Side-chain changes in a minibinder against a Bacteroidota tetratricopeptide repeat-containing protein

The target was a tetratricopeptide repeat-containing protein from Bacteroidota.

Target sequence: MKRFNQAWLLDPKNENAYWGYAAVYFSFNDINEASKQLDKGLLLNPNSSNILTDKATIYMVSYMNDHQINNLNKAIEVFNQSYKIDPSNQNTLFKLSASYFYKKDCSNAWKYYNECVKLGEQPITREYTEALKNQCKM

Starting binder sequence: MMSLEERLRRLRESHREAAYELLRLLESGDDDEEAINRAMQELHRWYFDFFRVLLSFSVDGDRRRDRDRDRDR

Modelled complex:
């Protein structure tokens, strides 16, 4: 019987372990530790679209709680890093569109919305689509 | 009318089983890579659901506030 080394997901060279632990910490509402785990994952692979998207989501959550524009701008910066790495990541596209919606940047909100929809099966809610049309009439 | 904090708490509870399953797999030394990957994918679906809850709540609040503002002048 073949046994995995119990540490293969805890291997400091495996960014997926840090991505997984970050999700666990976030699910227990330990946002600070979740962010630290994502940073460790980015040290191993700075080009992980999934980890960048999760880190940007943490900034977006902070913005929605404290309404500090610096958090929204930081979220957009990190979502854009993820977009440059994988422009077909629909989770990134949806969240990037929503971030520009809150920034009242209608051109970019529609741009990333349309790119997400064009890829097919997509995460965008009807509620967001209606809000985007109302705020950003084309 | 459920508050944002209550909606997020319920979402965290609904994903707690996936979090515990991933921890169990990581600590047990289980060699089932597919089970580990499924648990990781299920738990990361939670980030997606979390954001959809945040966005849906904020959009609904803005629409209600606009209607109240019109009535209040």
């Amino acid at each position: 019987m073949k046994r995995f080394n119990q540490a293969w997901l805890l291997d400091p060279k495996n960014e997926n372990a840090y991505w997984g632990y970050a999700a666990v910490y976030f699910s227990f509402n330990d946002i600070n530790e979740a962010s630290k785990q994502l940073d460790k994952g980015l040290l191993l692979n700075p080009n992980s679209s999934n980890i960048l998207t999760d880190k940007a989501t943490i900034y977006m959550v902070s913005y929605m709680n404290d309404h500090q524009i610096n958090n929204l701008n930081k979220a957009i910066e990190v979502f854009n890093q993820s977009y440059k790495i994988d422009p077909s990541n629909q989770n990134t596209l949806f969240k990037l569109s929503a971030s520009y919606f809150y920034k009242k940047d209608c051109s970019n909100a529609w741009k990333y919305y349309n790119e997400c929809v064009k890829l097919g099966e997509q995460p965008i809610t009807r509620e967001y689509t209606e809000a985007l049309k109302n705020q950003c009439k084309m | 009318m459920m508050s944002l904090e209550e909606r997020l708490r319920r979402l965290r509870e609904s994903h707690r089983e996936a979090a515990y399953e991933l921890l169990r797999l990581l600590e047990s030394g289980d060699d089932d890579e597919e089970a580990i990957n499924r648990a990781m994918q299920e738990l990361h679906r939670w980030y997606f659901d979390f954001f959809r809850v945040l966005l849906s709540f904020s959009v609904d609040g803005d629409r209600r506030r606009d209607r109240d503002r019109d009535r209040d002048r």

Every structure and binding effect described here was predicted by computation, and none was measured.

Step 1. With L23M, the binder likely ranked alongside the starting design, which remained the baseline. Neither version could be placed reliably on the target, so this exchange of hydrophobic residues in the binder's first helix had no contacts to interpret.

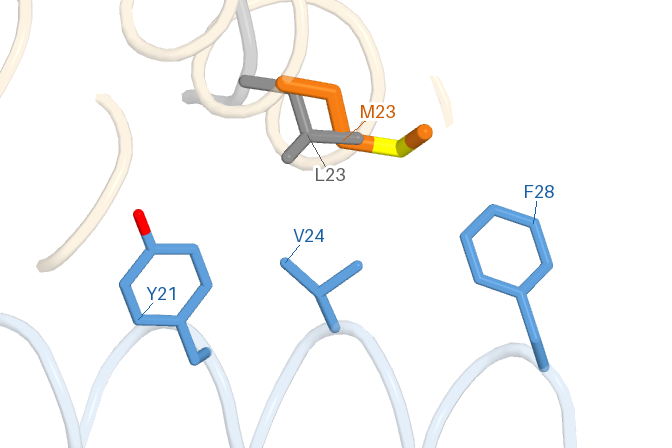
L23M near target Tyr21, Val24 and Phe28, with the old side chain in gray, the new in orange and target residues in blue. Each close-up shows one of several predicted models, with close polar atoms joined by dashes; the discussion ignores those that don't recur across predictions.

Step 2. M40V, in the second helix, was predicted to be neutral for binding and was not kept. The binding mode was as uncertain with the short, branched valine as with methionine.

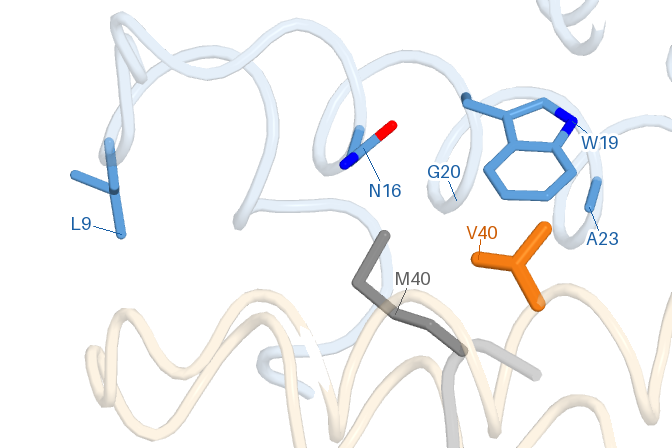
M40V with target Asn16, Trp19, Gly20 and Ala23.

Step 3. For Y20M, the predicted call was no effect on binding. The first-helix methionine lay against target Phe28, whereas the tyrosine version had no dependable placement, but this brought no clear advantage and the baseline stood.

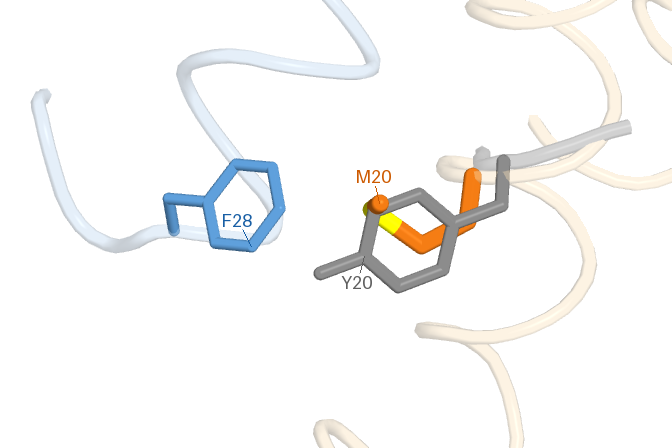
Y20M with target Phe28.

Step 4. With S58Q/V59I, the binder likely ranked above the baseline, and it became the new one. A defined binding mode emerged, with binder Gln58 against target Met64 and binder Ile59 against target Tyr128 and Ala131. Both second-helix side chains had grown and may have reached nonpolar surface more effectively, although neither change was tested alone.

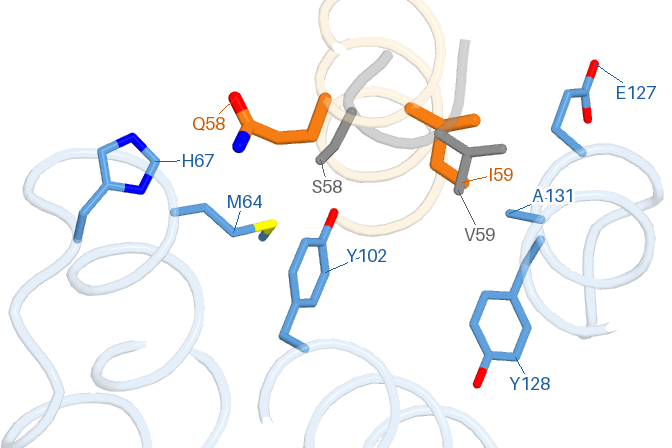
S58Q/V59I with target Met64, Tyr102, Tyr128 and Ala131.

Step 5. E42D/Q58E was neutral for predicted binding and was set aside. Binder position 42 had no persistent partner with either acid. Glu58 preserved the contact with target Met64, suggesting that length mattered more there than the amide. Binder Tyr47 lost its hydrogen bond to the backbone of target Ala22 without evident net cost.

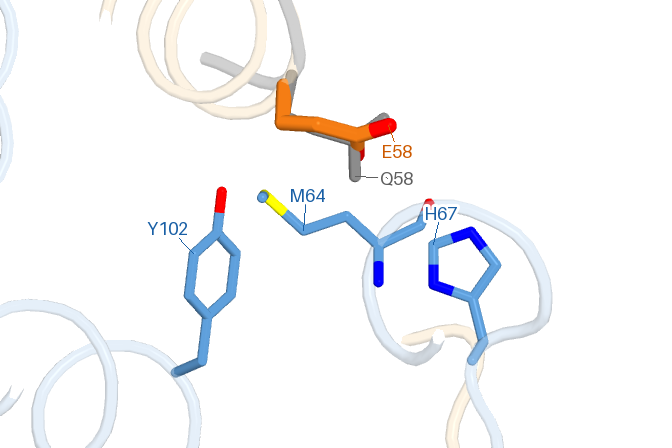
Q58E with target Met64, His67 and Tyr102.

Step 6. R52T was predicted to do essentially nothing to binding and was not adopted. Binder Arg52 had hydrogen-bonded to the backbone of target Pro123 and rested on Thr125 in the same loop. Threonine lost the bond, kept Thr125 and added target Phe94, while binder Phe48 left target Asn91. The losses and the gain may have balanced.

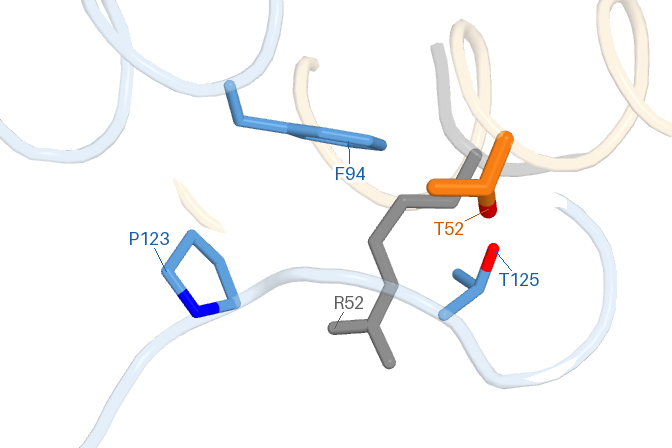
R52T with target Phe94, Pro123 and Thr125.

Step 7. With A19L/Q58S, the binder likely ranked below the baseline, which was retained. Binder Ala19 had only grazed target Val24 and Ser27, and binder Gln58 had leaned on target Met64; afterwards the binding mode was uncertain. Leucine may have crowded the first helix, or serine may have been too short, and the pairing left the cause open.

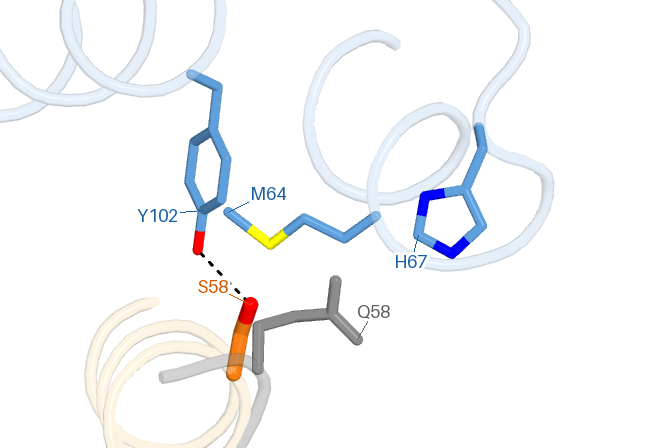
Q58S with target Met64, His67 and Tyr102.

Step 8. R63F was computed to be neutral for binding and was not carried forward. Binder Arg63, late in the second helix, had formed a salt bridge with target Glu130, whereas phenylalanine found no lasting partner. The ion pair apparently contributed little, as is common where charges are exposed to water.

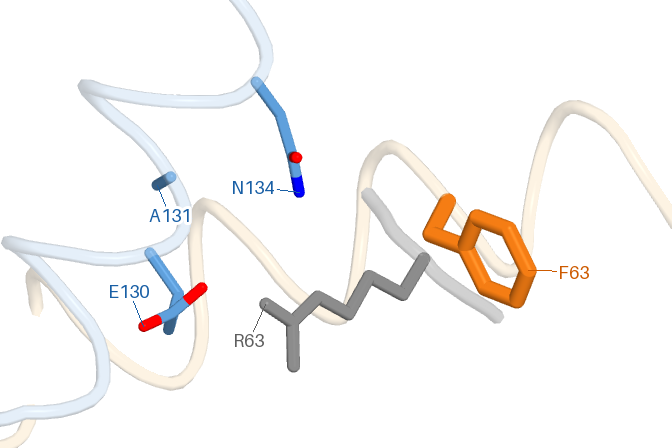
R63F with target Glu130, Ala131 and Asn134.

Step 9. For E27D/F51V, the predicted call was reduced binding, and the pair was rejected. Binder Glu27 had merely brushed target Phe4 and Tyr21, but binder Phe51 had been surrounded by target Met60, Met64, Phe94, Lys95 and Ala98. The variant could not be placed reliably. Valine's inability to fill that largely nonpolar pocket was the more plausible cause, though it was not isolated.

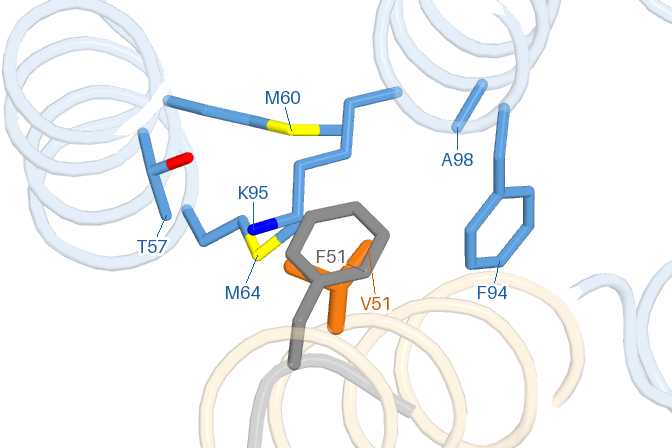
F51V with target Met60, Met64, Phe94, Lys95 and Ala98.

Step 10. With F48L, the binder likely ranked far above the baseline and replaced it. Binder Phe48 had contacted target Asn91 and Pro123; leucine kept Pro123 and traded the polar Asn91 for Phe94. Binder Ala19, Leu43 and Arg52 gained packing against target Phe28, Val24 and Pro123, respectively, although binder Tyr47 lost its bond to the target Ala22 backbone. The smaller side chain may have let both helices seat more closely.

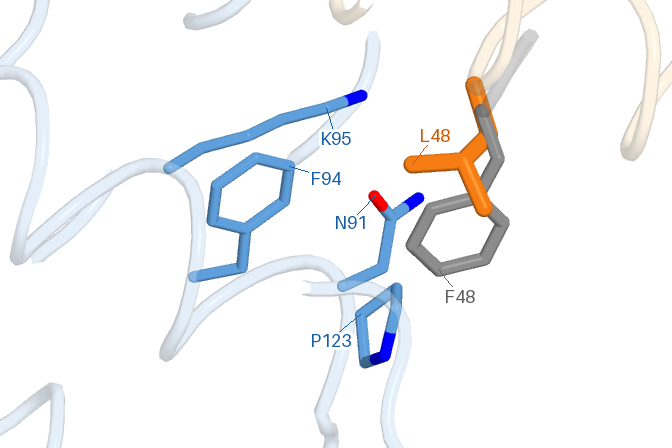
F48L with target Asn91, Phe94 and Pro123.

Step 11. L55A was strongly unfavorable for predicted binding and was discarded. Binder Leu55, in the second helix, had nestled among target Phe94, Tyr102 and Tyr128, and with alanine no reliable binding mode remained. A methyl group presumably left this aromatic pocket unfilled, implicating the leucine as an anchor.

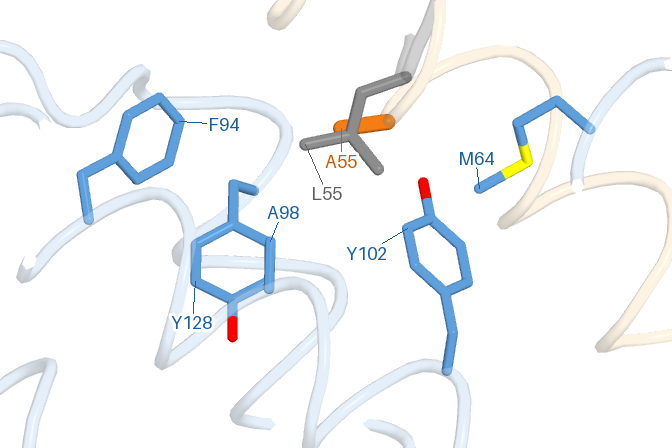
L55A with target Phe94, Tyr102 and Tyr128.

Step 12. I59F was predicted to reduce binding, so isoleucine stayed. The phenylalanine retained the contacts of binder Ile59 with target Tyr128 and Ala131 and extended to Phe101 and Glu127. Wider contact was thus no benefit in itself; the rigid ring may have fitted poorly or sat unfavorably beside the acidic side chain.

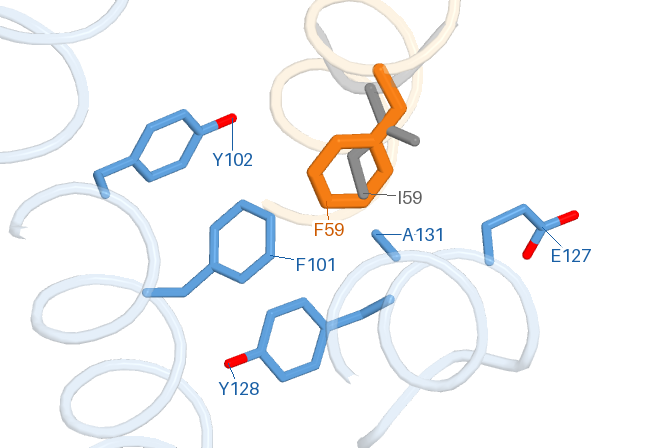
I59F with target Phe101, Glu127, Tyr128 and Ala131.

Step 13. With N37Q, the binder likely ranked level with the baseline, which was unchanged. Neither amide engaged the target consistently from this early part of the second helix, so the extra length had little to act on.

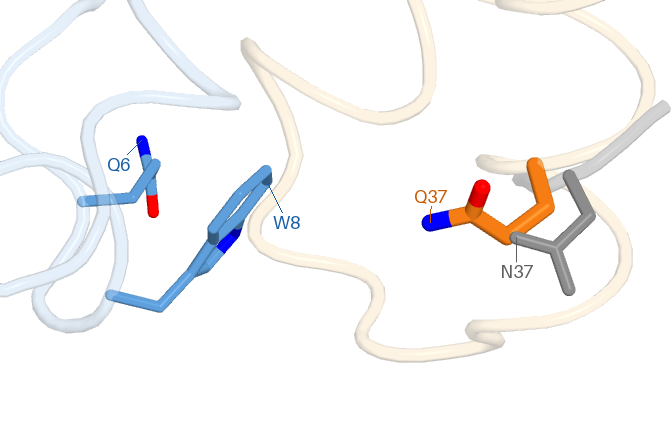
N37Q with target Gln6 and Trp8.

Step 14. R63K was neutral for modelled binding and was not kept. In this baseline, binder Arg63 made only glancing contact with target Glu127, and lysine held no regular contact. Together with R63F, this suggested a peripheral position indifferent to charge.

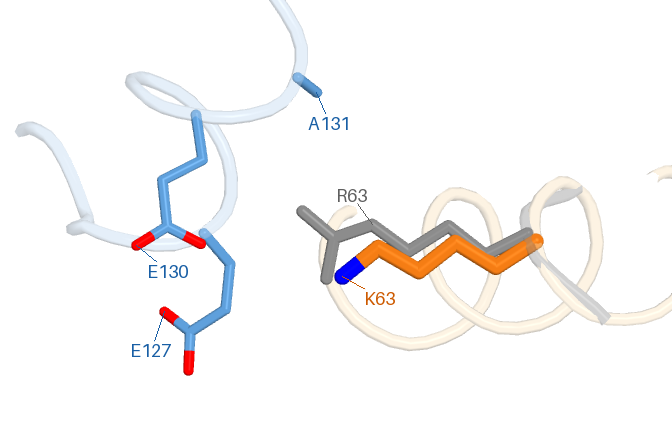
R63K with target Glu127, Glu130 and Ala131.

Step 15. For F50H, the predicted call was enhanced binding, and the variant became the baseline. Histidine lay against target Phe26 and Val61, just as binder Phe50 had, so the local contacts did not explain the gain. Further along the helix, binder Met40 gained contact with target Ala23 and binder His44 with target Asp54, perhaps because the smaller, more polar ring allowed a slight adjustment.

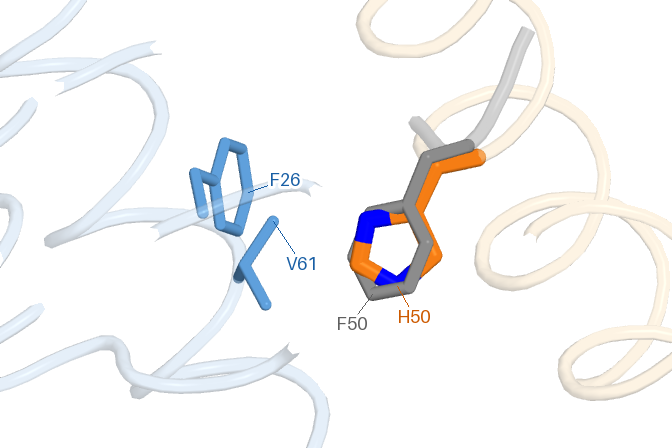
F50H with target Phe26 and Val61.

Step 16. With H44Q/W46F, the binder likely ranked above the baseline, and both changes were carried forward. Binder Gln44 preserved the histidine's contact with target Trp19 and its hydrogen bond to target Asp54, though not its packing against that aspartate. Binder Phe46 met target Phe26 and Ser27 as tryptophan had, and binder Tyr47 newly reached target Thr57. A flexible amide and a smaller ring may have eased the fit, but their contributions could not be separated.

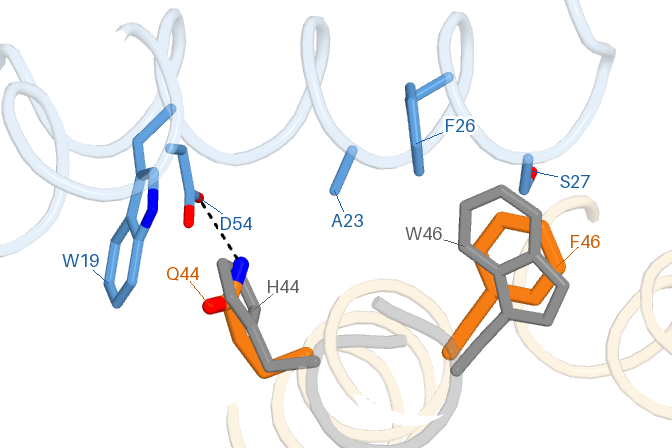
H44Q/W46F with target Trp19, Phe26, Ser27 and Asp54.

Step 17. E33Q/R52Q was predicted to be neutral for binding and was not adopted. Binder position 33 had no stable target contact before or after. Gln52 maintained the arginine's hydrogen bond to the target Pro123 backbone and exchanged packing against Pro123 and Thr125 for Phe94. As with threonine earlier, a positive charge seemed unnecessary here.

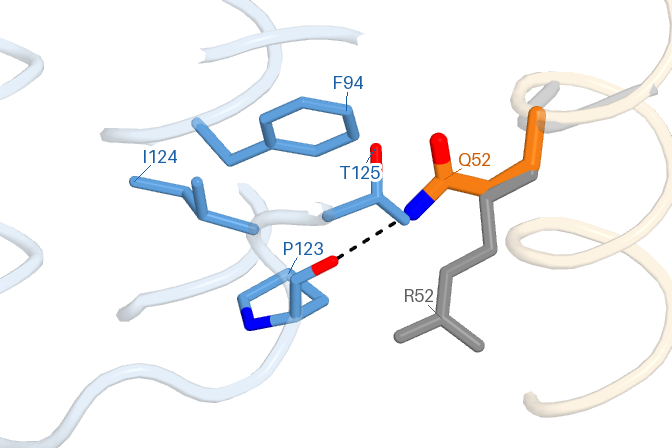
R52Q with target Phe94, Pro123 and Thr125.

Step 18. M40K was predicted to reduce binding greatly and was rejected. Binder Met40 had covered target Trp19, Gly20 and Ala23; lysine kept only Trp19 of these and turned to hydrogen-bond with target Asn16. The binder shifted, its His15 meeting target Phe26 and its Arg16 bonding to target Ser27. Meanwhile, binder Ala19 and Tyr20 left target Phe28, and binder Leu22 left target Gly20. A charge probably suited this nonpolar patch poorly, and the new polar bonds did not compensate.

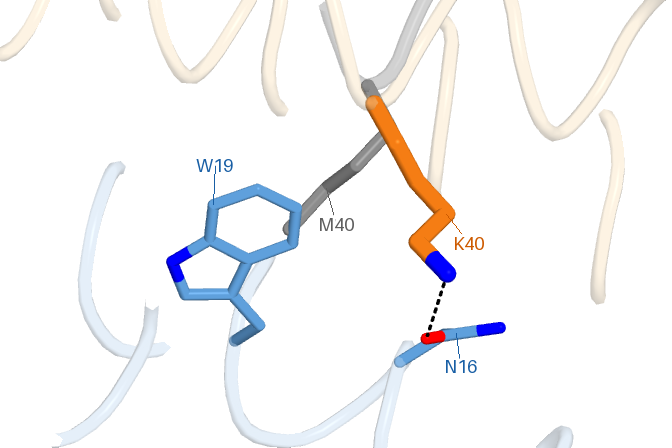
M40K with target Asn16 and Trp19, the old binder overlaid on the new pose.

Step 19. With E33Q alone, the binder likely ranked alongside the baseline, which was retained. Neither the acid nor the amide at binder position 33 touched the target persistently, consistent with the charge being unimportant.

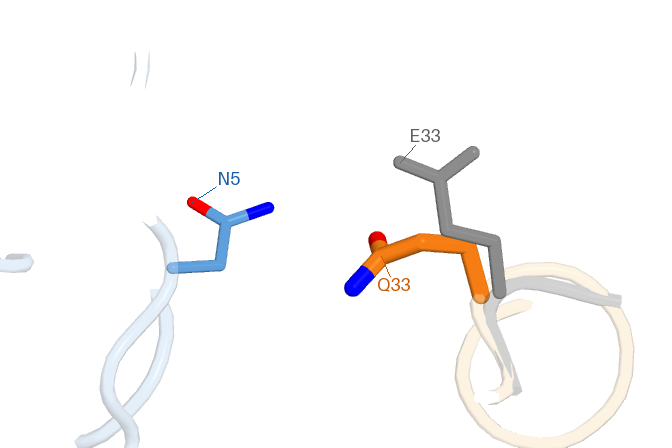
E33Q with target Asn5.

The best design overall was that of step 16, carrying H44Q/W46F/F48L/F50H/S58Q/V59I. Its predicted binding was far better than that of the start, and its interface was modelled with confidence.

Final binder sequence: MMSLEERLRRLRESHREAAYELLRLLESGDDDEEAINRAMQELQRFYLDHFRVLLSFQIDGDRRRDRDRDRDR

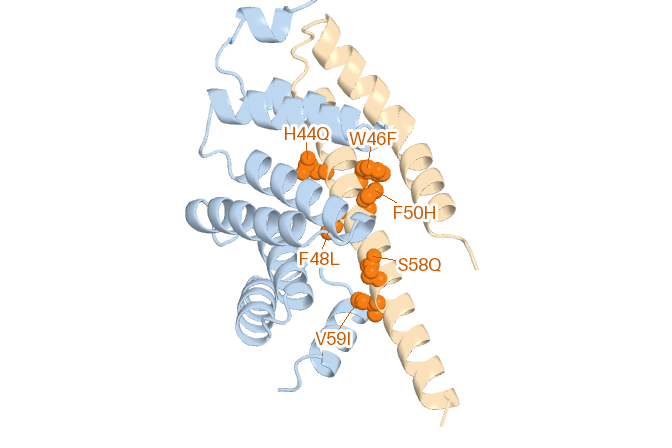
The final complex, with the target in pale blue, the binder in pale orange and side chains differing from the start as orange spheres.

The predictions favored a mainly hydrophobic interface carried by the binder's second helix. Its core was Leu55 among target Phe94, Tyr102 and Tyr128 and, on less direct evidence, the ring of Phe51 in the pocket around target Met60 and Phe94. Binder Met40 supplied an uncharged side chain over target Trp19, Gly20 and Ala23. The first helix added Ala19 and Tyr20 against target Phe28, and Leu22, Leu23 and Leu26 along the target helix from Ala17 to Val24, although these were little tested.

Around this core, moderate size was preferred: leucine at binder position 48, histidine at 50 and isoleucine at 59, each over phenylalanine. Gln44, bonded to target Asp54, and Phe46, against target Phe26, were favored as a pair. Position 58 appeared to suit a long polar side chain reaching target Met64, while binder positions 33, 37, 42, 52 and 63 tolerated the substitutions tried. The predictions argued against shrinking Leu55 and probably Phe51, placing an aromatic ring at 48 or 59, and introducing lysine at 40.